# Tuning a minibinder against a YopX family protein

The starting design was an 83-residue minibinder directed at a YopX family protein from *Paenibacillus*. Every structure and outcome described here is a prediction, with no affinity experiment behind it.

The target sequence, which may be a single domain of the protein: MGREIKFRAWDKSFKRMFVPSQIDYELGGELEDSKKENVHVWRKPFDGENANWSSSGHYIHGKDVELMQYTGLKDKNGREIYEGDIVLEDYFSNVNPNDHSDDEYIDDTPRKFIICYDSNQGRYKAVPPETYRINAGNGGWTGYDVRGYKAEVIGNIYENPELIEV

The starting binder: MSDLEIVVEGDTLYLRAPLDEEYYLEGIIYPDGDLYKAEISEVDKKDESKRLTSILFFKAEDLPNAIKYFEELAEAKREILKE

Computed backbone of the complex, before any changes:
């Protein structure tokens, strides 16, 4: 088993990104209760400014964070690509590998994409900003393959919302 | 901060701060083994079973930091609720 499973989290209250050390789920089974979405995220304090917290931790309710999964891909500089990242691609290609023609279309104008999880197809997509802004909230995304070797992570939708505004 | 209420009963501190007309923040701080534990909840005034609870663990010397964290969290949540 070699797939790396990890997350980063956005603390909505303090507007800070962190790496959770633990994500706890509460099983609902077939019985519904008022806490069905009761997920908690553990953040260990870091040394330095919070040295007094080094032996303690923060067990944060999941409704107070936004979780982002590591895609398993790295950008052209070796930086890990997470859900919610904003990437810049030096050129755009929509080559279909199942197409037997040489009709590669290349546009070398740099382009931004948001990395989203398309739950309809079960995969990550590079979503253009204009498509991202139309989000219907149903878990589906129209976009392109995520190609780390062409991409550079330049921010994410929580720390850098200005990068995707009109 | 004029809105923060602190009540001490035995080894336990009870903190309360209003958030808006519908919600308040409640903190319960007490010893837990070699550490202190703070249970911090966003509570719906109309149905107190509707709670969003976070938990802090810290050493006794960090109690002022935990109270400060509670105050900062209350202010952050007030800002979120305005929008």
């Amino acid at each position: 088993m070699g797939r790396e499973i990890k997350f980063r989290a956005w603390d909505k209250s303090f507007k800070r990104m962190f790496v959770p050390s633990q994500i706890d789920y509460e099983l609902g089974g077939e019985l519904e209760d008022s806490k069905k979405e009761n997920v908690h995220v553990w953040r260990k304090p870091f040394d330095g400014e919070n040295a007094n917290w080094s032996s303690s931790g923060h067990y944060i309710h999941g409704k107070d964070v936004e979780l982002m999964q590591y895609t398993g891909l790295k950008d052209k500089n070796g930086r890990e690509i997470y859900e919610g990242d904003i990437v810049l691609e030096d050129y755009f290609s929509n080559v279909n590998p199942n197409d037997h023609s040489d009709d590669e279309y290349i546009d070398d104008t740099p382009r931004k994409f948001i990395i989203c999880y398309d739950s309809n197809q079960g995969r990550y997509k590079a979503v253009p900003p204009e498509t991202y802004r139309i989000n219907a909230g149903n878990g589906g995304w129209t976009g392109y393959d995520v190609r780390g070797y062409k991409a550079e992570v330049i921010g994410n939708i929580y720390e850098n919302p200005e990068l995707i505004e009109v | 901060m004029s809105d923060l209420e602190i009540v001490v009963e035995g080894d336990t501190l009870y903190l309360r701060a209003p958030l808006d007309e519908e919600y308040y923040l409640e903190g319960i701080i007490y010893p837990d083994g070699d550490l202190y534990k703070a249970e911090i909840s966003e509570v719906d005034k109309k149905d107190e079973s509707k709670r969003l609870t976070s938990i802090l663990f810290f050493k006794a010397e960090d109690l002022p930091n935990a109270i400060k964290y509670f105050e900062e969290l209350a202010e952050a949540k007030r800002e979120i609720l305005k929008e």

The binder lay with its fifth strand along a target strand. Binder I55 and F57 formed backbone hydrogen bonds with target Y59 and G57, respectively, while binder L56, between them, rested against target W53 and H58.

The binder's helix supplied another contact surface. Its Y69 and L73 met target F14, its A76 sat against target S13, and its K77 formed a salt bridge with target D64.

All mutations below are in the binder. Each candidate was made from the current lead, the best design up to that point, and compared with it.

## 1. D62Y+K77N

The double mutation D62Y+K77N ranked lower than the starting design. Binder D62, in a loop, had touched target N52, and binder K77 had paired with target D64. The candidate could not be placed reliably on the target. Neutral asparagine cannot keep a salt bridge, and tyrosine may have been too bulky for the loop, but the two effects could not be separated.

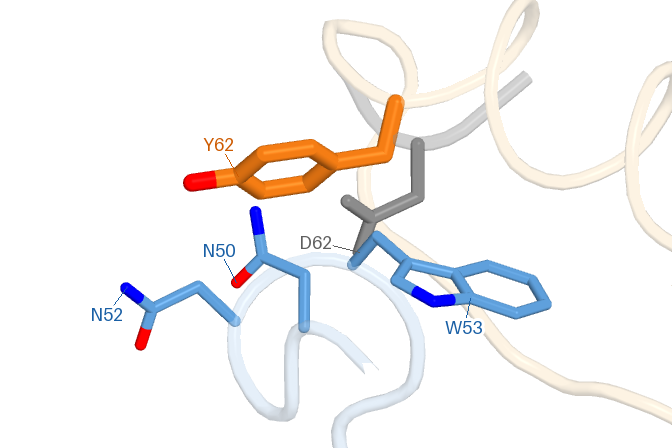
D62Y beside target N50, N52 and W53, with the old side chain in gray, the new one in orange and target residues in blue. In every panel, a dashed line is a polar contact in that particular model; some don't hold up in repeat predictions, and the text doesn't count them.

## 2. L73A

Predicted affinity decreased with L73A. The leucine had reached from the binder's helix to the aromatic ring of target F14, and with alanine no dependable binding arrangement emerged. A methyl group was probably too short to maintain that hydrophobic contact. The starting design remained the current lead.

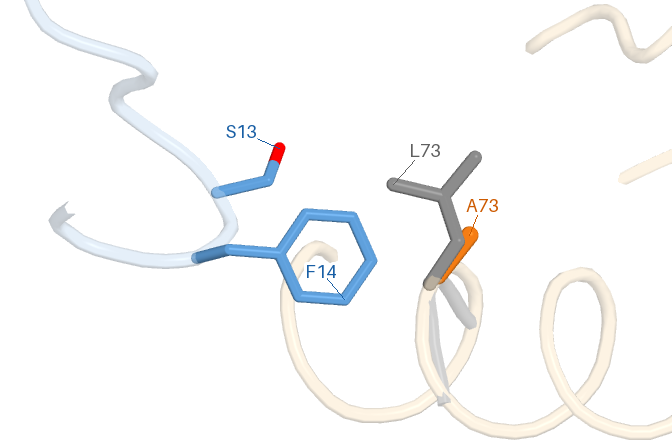
L73A, overlaid on the earlier design's pose, near target S13 and F14.

## 3. I55Y

I55Y was predicted to stabilize the complex and became the current lead. Like isoleucine, the tyrosine on the fifth strand paired with the backbone of target Y59 and packed against that residue, but it also reached target H40. Its broad ring plausibly covered more of this aromatic surface while leaving the strand pairing intact. Elsewhere, binder D62 gained a hydrogen bond to the backbone of target S54, and binder L52 lost contact with target H61.

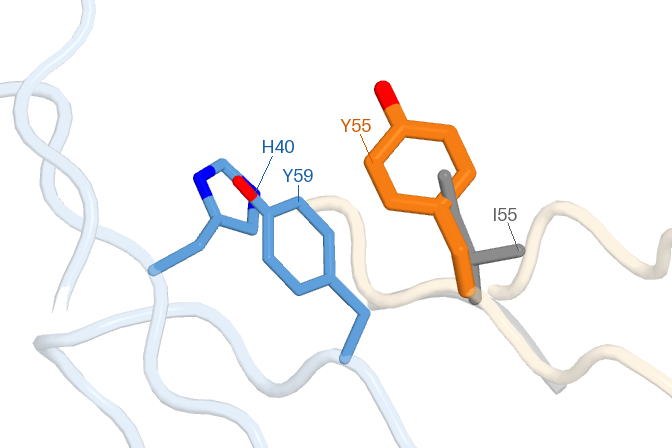
I55Y with target H40 and Y59.

## 4. D32Y

D32Y left the ranking about the same and was not kept. Position 32 lies on the binder's third strand, where neither aspartate nor tyrosine made lasting contact with the target. That probably explains why so large a change in size and charge mattered so little.

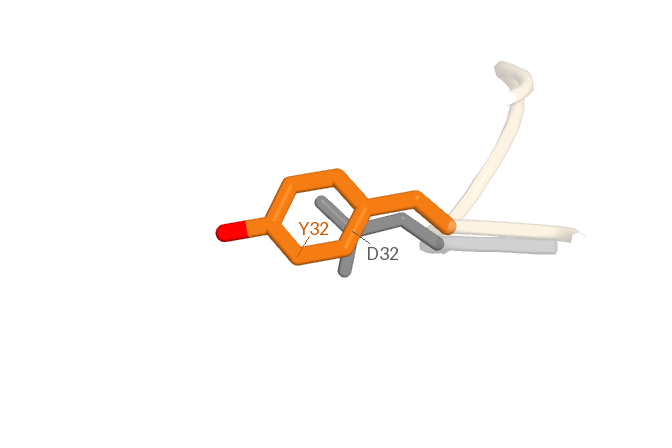
D32Y, with no target residue near enough to be drawn.

## 5. L73S

L73S was computed to be unfavorable. Where leucine had packed against target F14, serine only grazed it. Binder E72 picked up a contact with that ring, while a salt bridge between binder E83 and target K15 disappeared. Together with the alanine result, this suggests that position 73 needs a sizeable hydrophobic side chain.

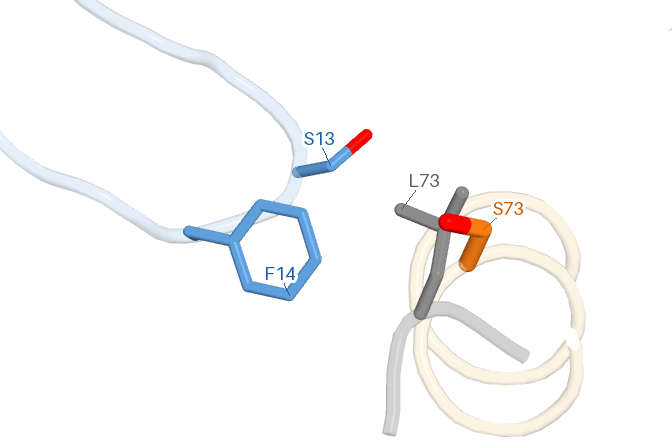
L73S next to target S13 and F14.

## 6. Y55N

The Y55N candidate ranked lower than the current lead. Asparagine preserved both the backbone hydrogen bond and the packing with target Y59, but no longer touched target H40. Since the strand pairing survived, the likely cost was the surface that the tyrosine ring had covered.

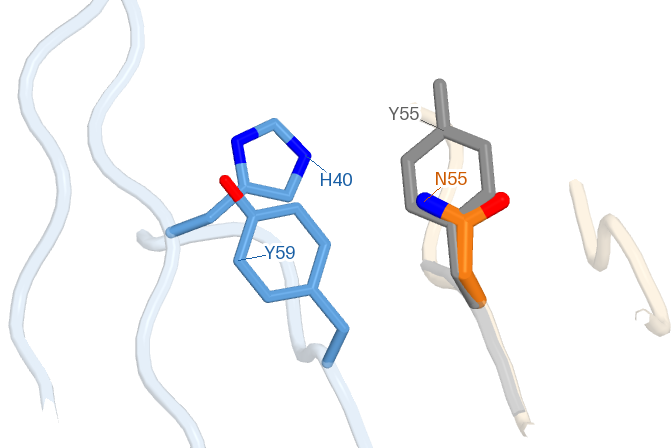
Y55N alongside target H40 and Y59.

## 7. A76L

A76L was predicted to destabilize the complex. Alanine had sat on the binder's helix against S13 in a target loop, and with leucine the binder's placement became uncertain. There were no trustworthy new contacts to inspect, but the helix may pass too close to that loop to admit a branched side chain.

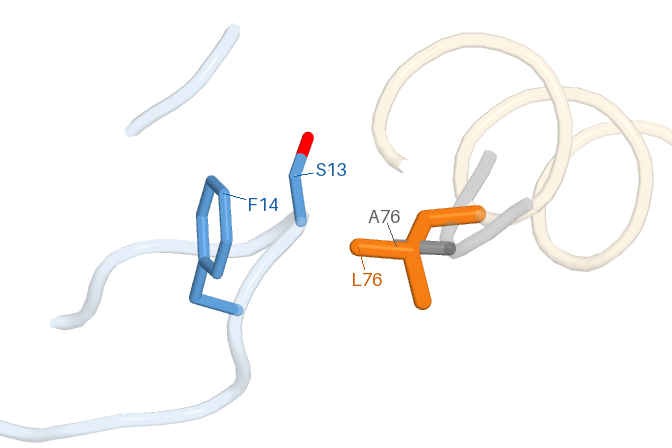
A76L facing target S13 and F14.

## 8. Y14R+I80L

With Y14R+I80L, predicted affinity increased, and both mutations joined I55Y in the current lead. Binder position 14, on the second strand, had no persistent target contact as either tyrosine or arginine. On the helix, I80 had rested against target S13, whereas L80 only brushed target K12. Binder L52 also regained its contact with target H61. These small shifts do not clearly explain the gain, and neither mutation was tried alone.

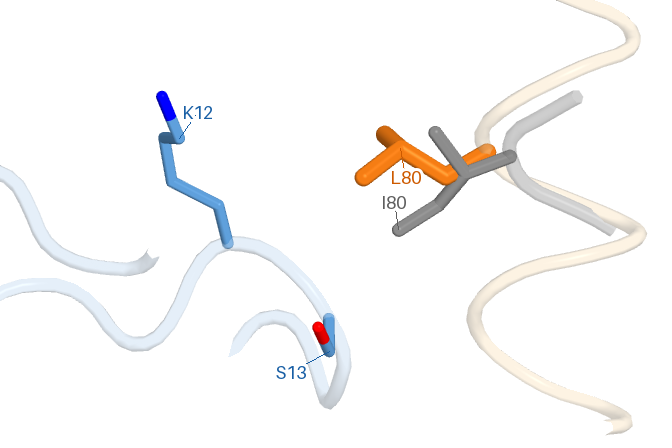
I80L near target K12 and S13.

## 9. L52T

L52T was computed to be roughly neutral, so leucine stayed. On the fifth strand, threonine leaned against the same target residues, H61 and K63. This position apparently accepted a smaller, more polar side chain without profiting from it.

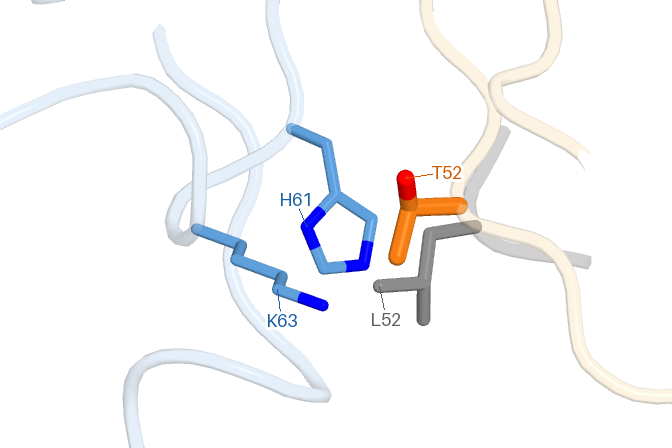
L52T with target H61 and K63.

## 10. Y55M

Predicted affinity decreased with Y55M. Methionine kept the backbone pairing and packing with target Y59 but, like asparagine, missed target H40.

The neighboring contacts also rearranged. Binder R51 gained a salt bridge with target D64, and binder T53 exchanged its backbone hydrogen bond to target H40 for bonds to target H61 and D64. Binder L52 let go of target K63, and binder S54 lost its bond to the backbone of target H61. The new polar contacts apparently did not offset the losses, and a flexible hydrophobic chain seemed a poor substitute for a flat ring.

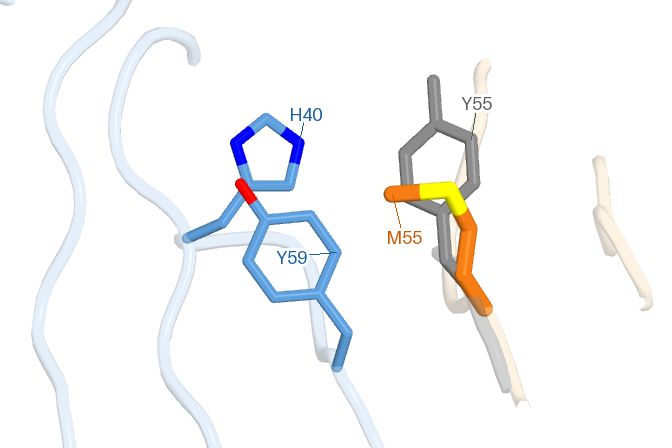
Y55M beside target H40 and Y59.

## 11. L56S

L56S ranked higher and was carried into the current lead. Leucine had packed against target W53 and H58. Serine gave up the tryptophan but stayed against the histidine and formed a hydrogen bond with it. Binder N65 also lost contact with target W53.

A histidine ring can donate or accept hydrogen bonds, which makes a small hydroxyl group a natural partner. That specific interaction may have been worth more than leucine's hydrophobic contact, or the smaller side chain may have let the strand settle more comfortably.

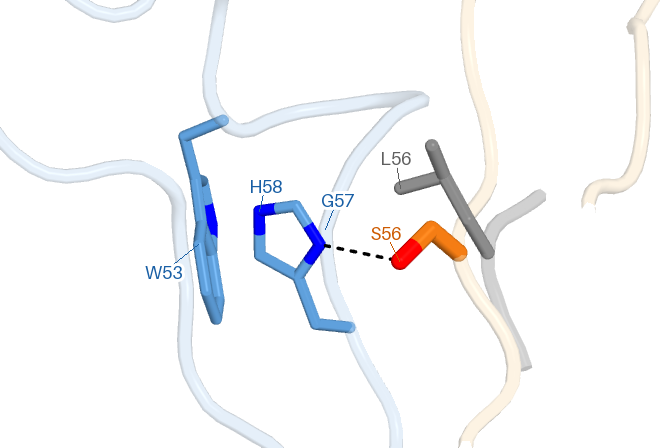
L56S with target W53, G57 and H58.

## 12. S54N

Predicted affinity was essentially unchanged by S54N, and the mutation was not retained. Asparagine kept serine's hydrogen bond to the backbone of target H61, adding packing against target I60 and a hydrogen bond to target D64. Binder L80 also settled against target K12. The extra contacts brought no clear benefit, perhaps because polar groups must give up bonds to water before they can bond to each other.

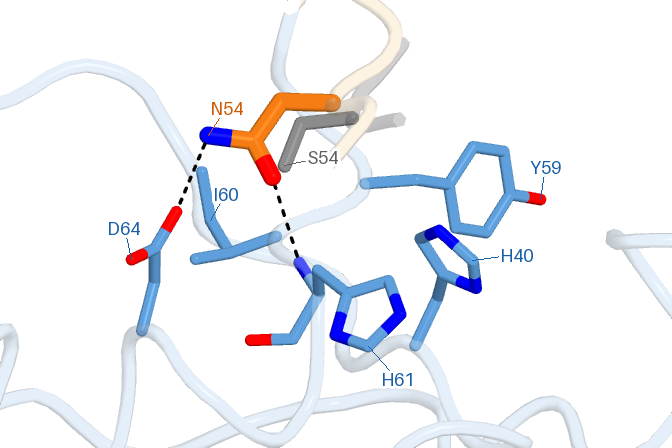
S54N among target H40, Y59, I60, H61 and D64.

## 13. K59E+Y69P

K59E+Y69P was computed to be strongly unfavorable. In the current lead, binder K59 touched target N52 from a loop, while binder Y69 packed against target F14, E49 and H58 and formed a hydrogen bond with target R43. The candidate had no well-defined position on the target.

Proline is the natural suspect, since it removes the ring and hydroxyl and also lacks the backbone NH that a helix uses for hydrogen bonding. However, the charge reversal at position 59 came with it, so the loss cannot be assigned to either mutation alone.

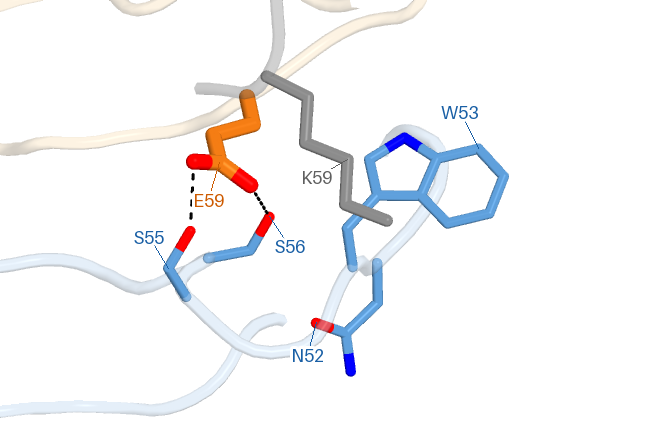
K59E near target N52, W53, S55 and S56.

## 14. T53S

T53S ranked about level with the current lead, which stayed as it was. Binder position 53 bonded to target H40 through its backbone, and serine did so just as threonine had. Binder S56 lost its packing against target H58, with little apparent cost. A contact made by the main chain probably depends little on threonine's extra methyl group.

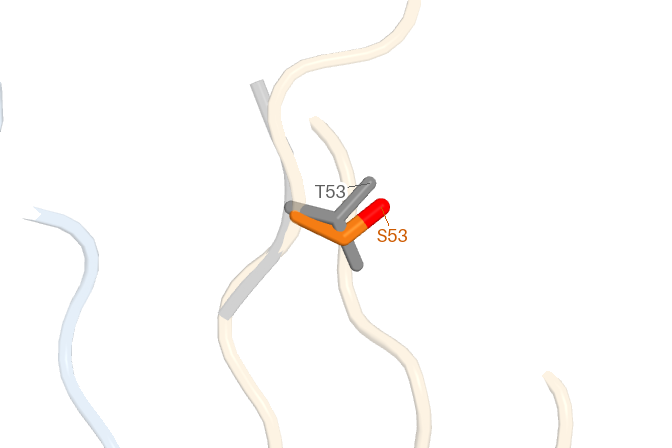
T53S, with no target residue close enough to appear.

## 15. A76F

A76F was predicted to destabilize the complex severely. Phenylalanine touched target S13 and F14, as alanine did in the current lead. Elsewhere, binder N65 gained contact with target N50 and binder Y69 formed a hydrogen bond with target H58, while binder F57 lost its packing against target Y59.

These contacts alone do not account for the size of the drop. Since leucine was also unfavorable here, crowding is a reasonable inference: a large side chain may push the helix away from the target loop and disturb the fit elsewhere.

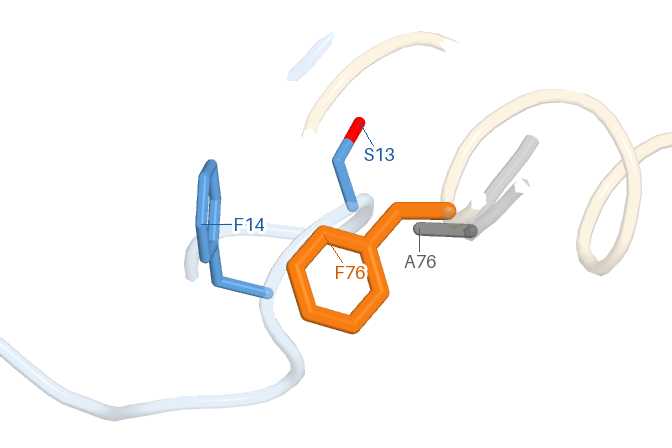
A76F against target S13 and F14.

## 16. F57T

F57T ranked lower and was not kept. Phenylalanine had nestled against target W42 and Y59. Threonine maintained the backbone pairing with target G57 and added a backbone hydrogen bond to target S56, but lost the aromatic packing. As at binder position 55, strand pairing seemed to be only part of what the residue contributed.

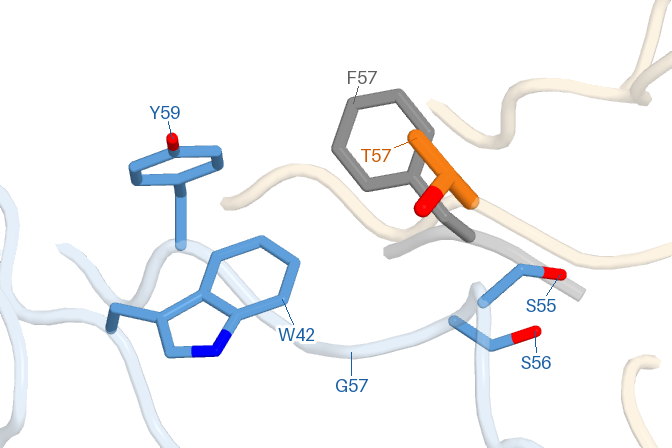
F57T with target W42, S55, S56, G57 and Y59.

## The final design

The best design overall was candidate 11, carrying Y14R+I55Y+L56S+I80L. It ranked far higher than the starting design, and its interface was predicted with confidence.

Its sequence: MSDLEIVVEGDTLRLRAPLDEEYYLEGIIYPDGDLYKAEISEVDKKDESKRLTSYSFFKAEDLPNAIKYFEELAEAKRELLKE

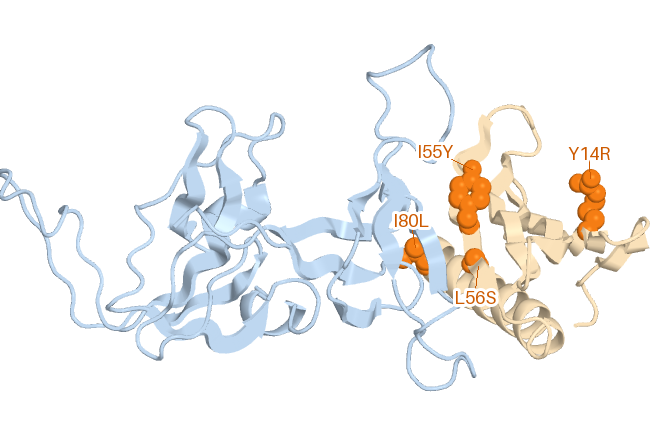
The final complex, with the target in pale blue, the binder in pale orange and the side chains that differ from the start as orange spheres.

## What this target wants from a binder

The predictions favor a binder strand that pairs with the backbone of target G57 and Y59 and presents an aromatic, a small polar and another aromatic side chain in a row. Tyrosine at binder position 55 covered target L27, H40 and Y59 in the final model. Serine at 56 formed a hydrogen bond with target H58, and phenylalanine at 57 packed against target W42 and Y59. Binder positions 52 to 54 were more forgiving of the substitutions tried.

On the binder's helix, the predictions favor leucine at 73 against target F14 and a small residue, alanine, at 76. They are also consistent with keeping binder Y69 for its broad contacts and binder K77 for its salt bridge with target D64, although each was changed only alongside another residue. Likewise, binder R14 and L80 are supported only as a pair.

The changes predicted to weaken binding are removing the rings at 55 or 57, shrinking the leucine at 73 and adding bulk at 76. Proline in the helix is probably best avoided too.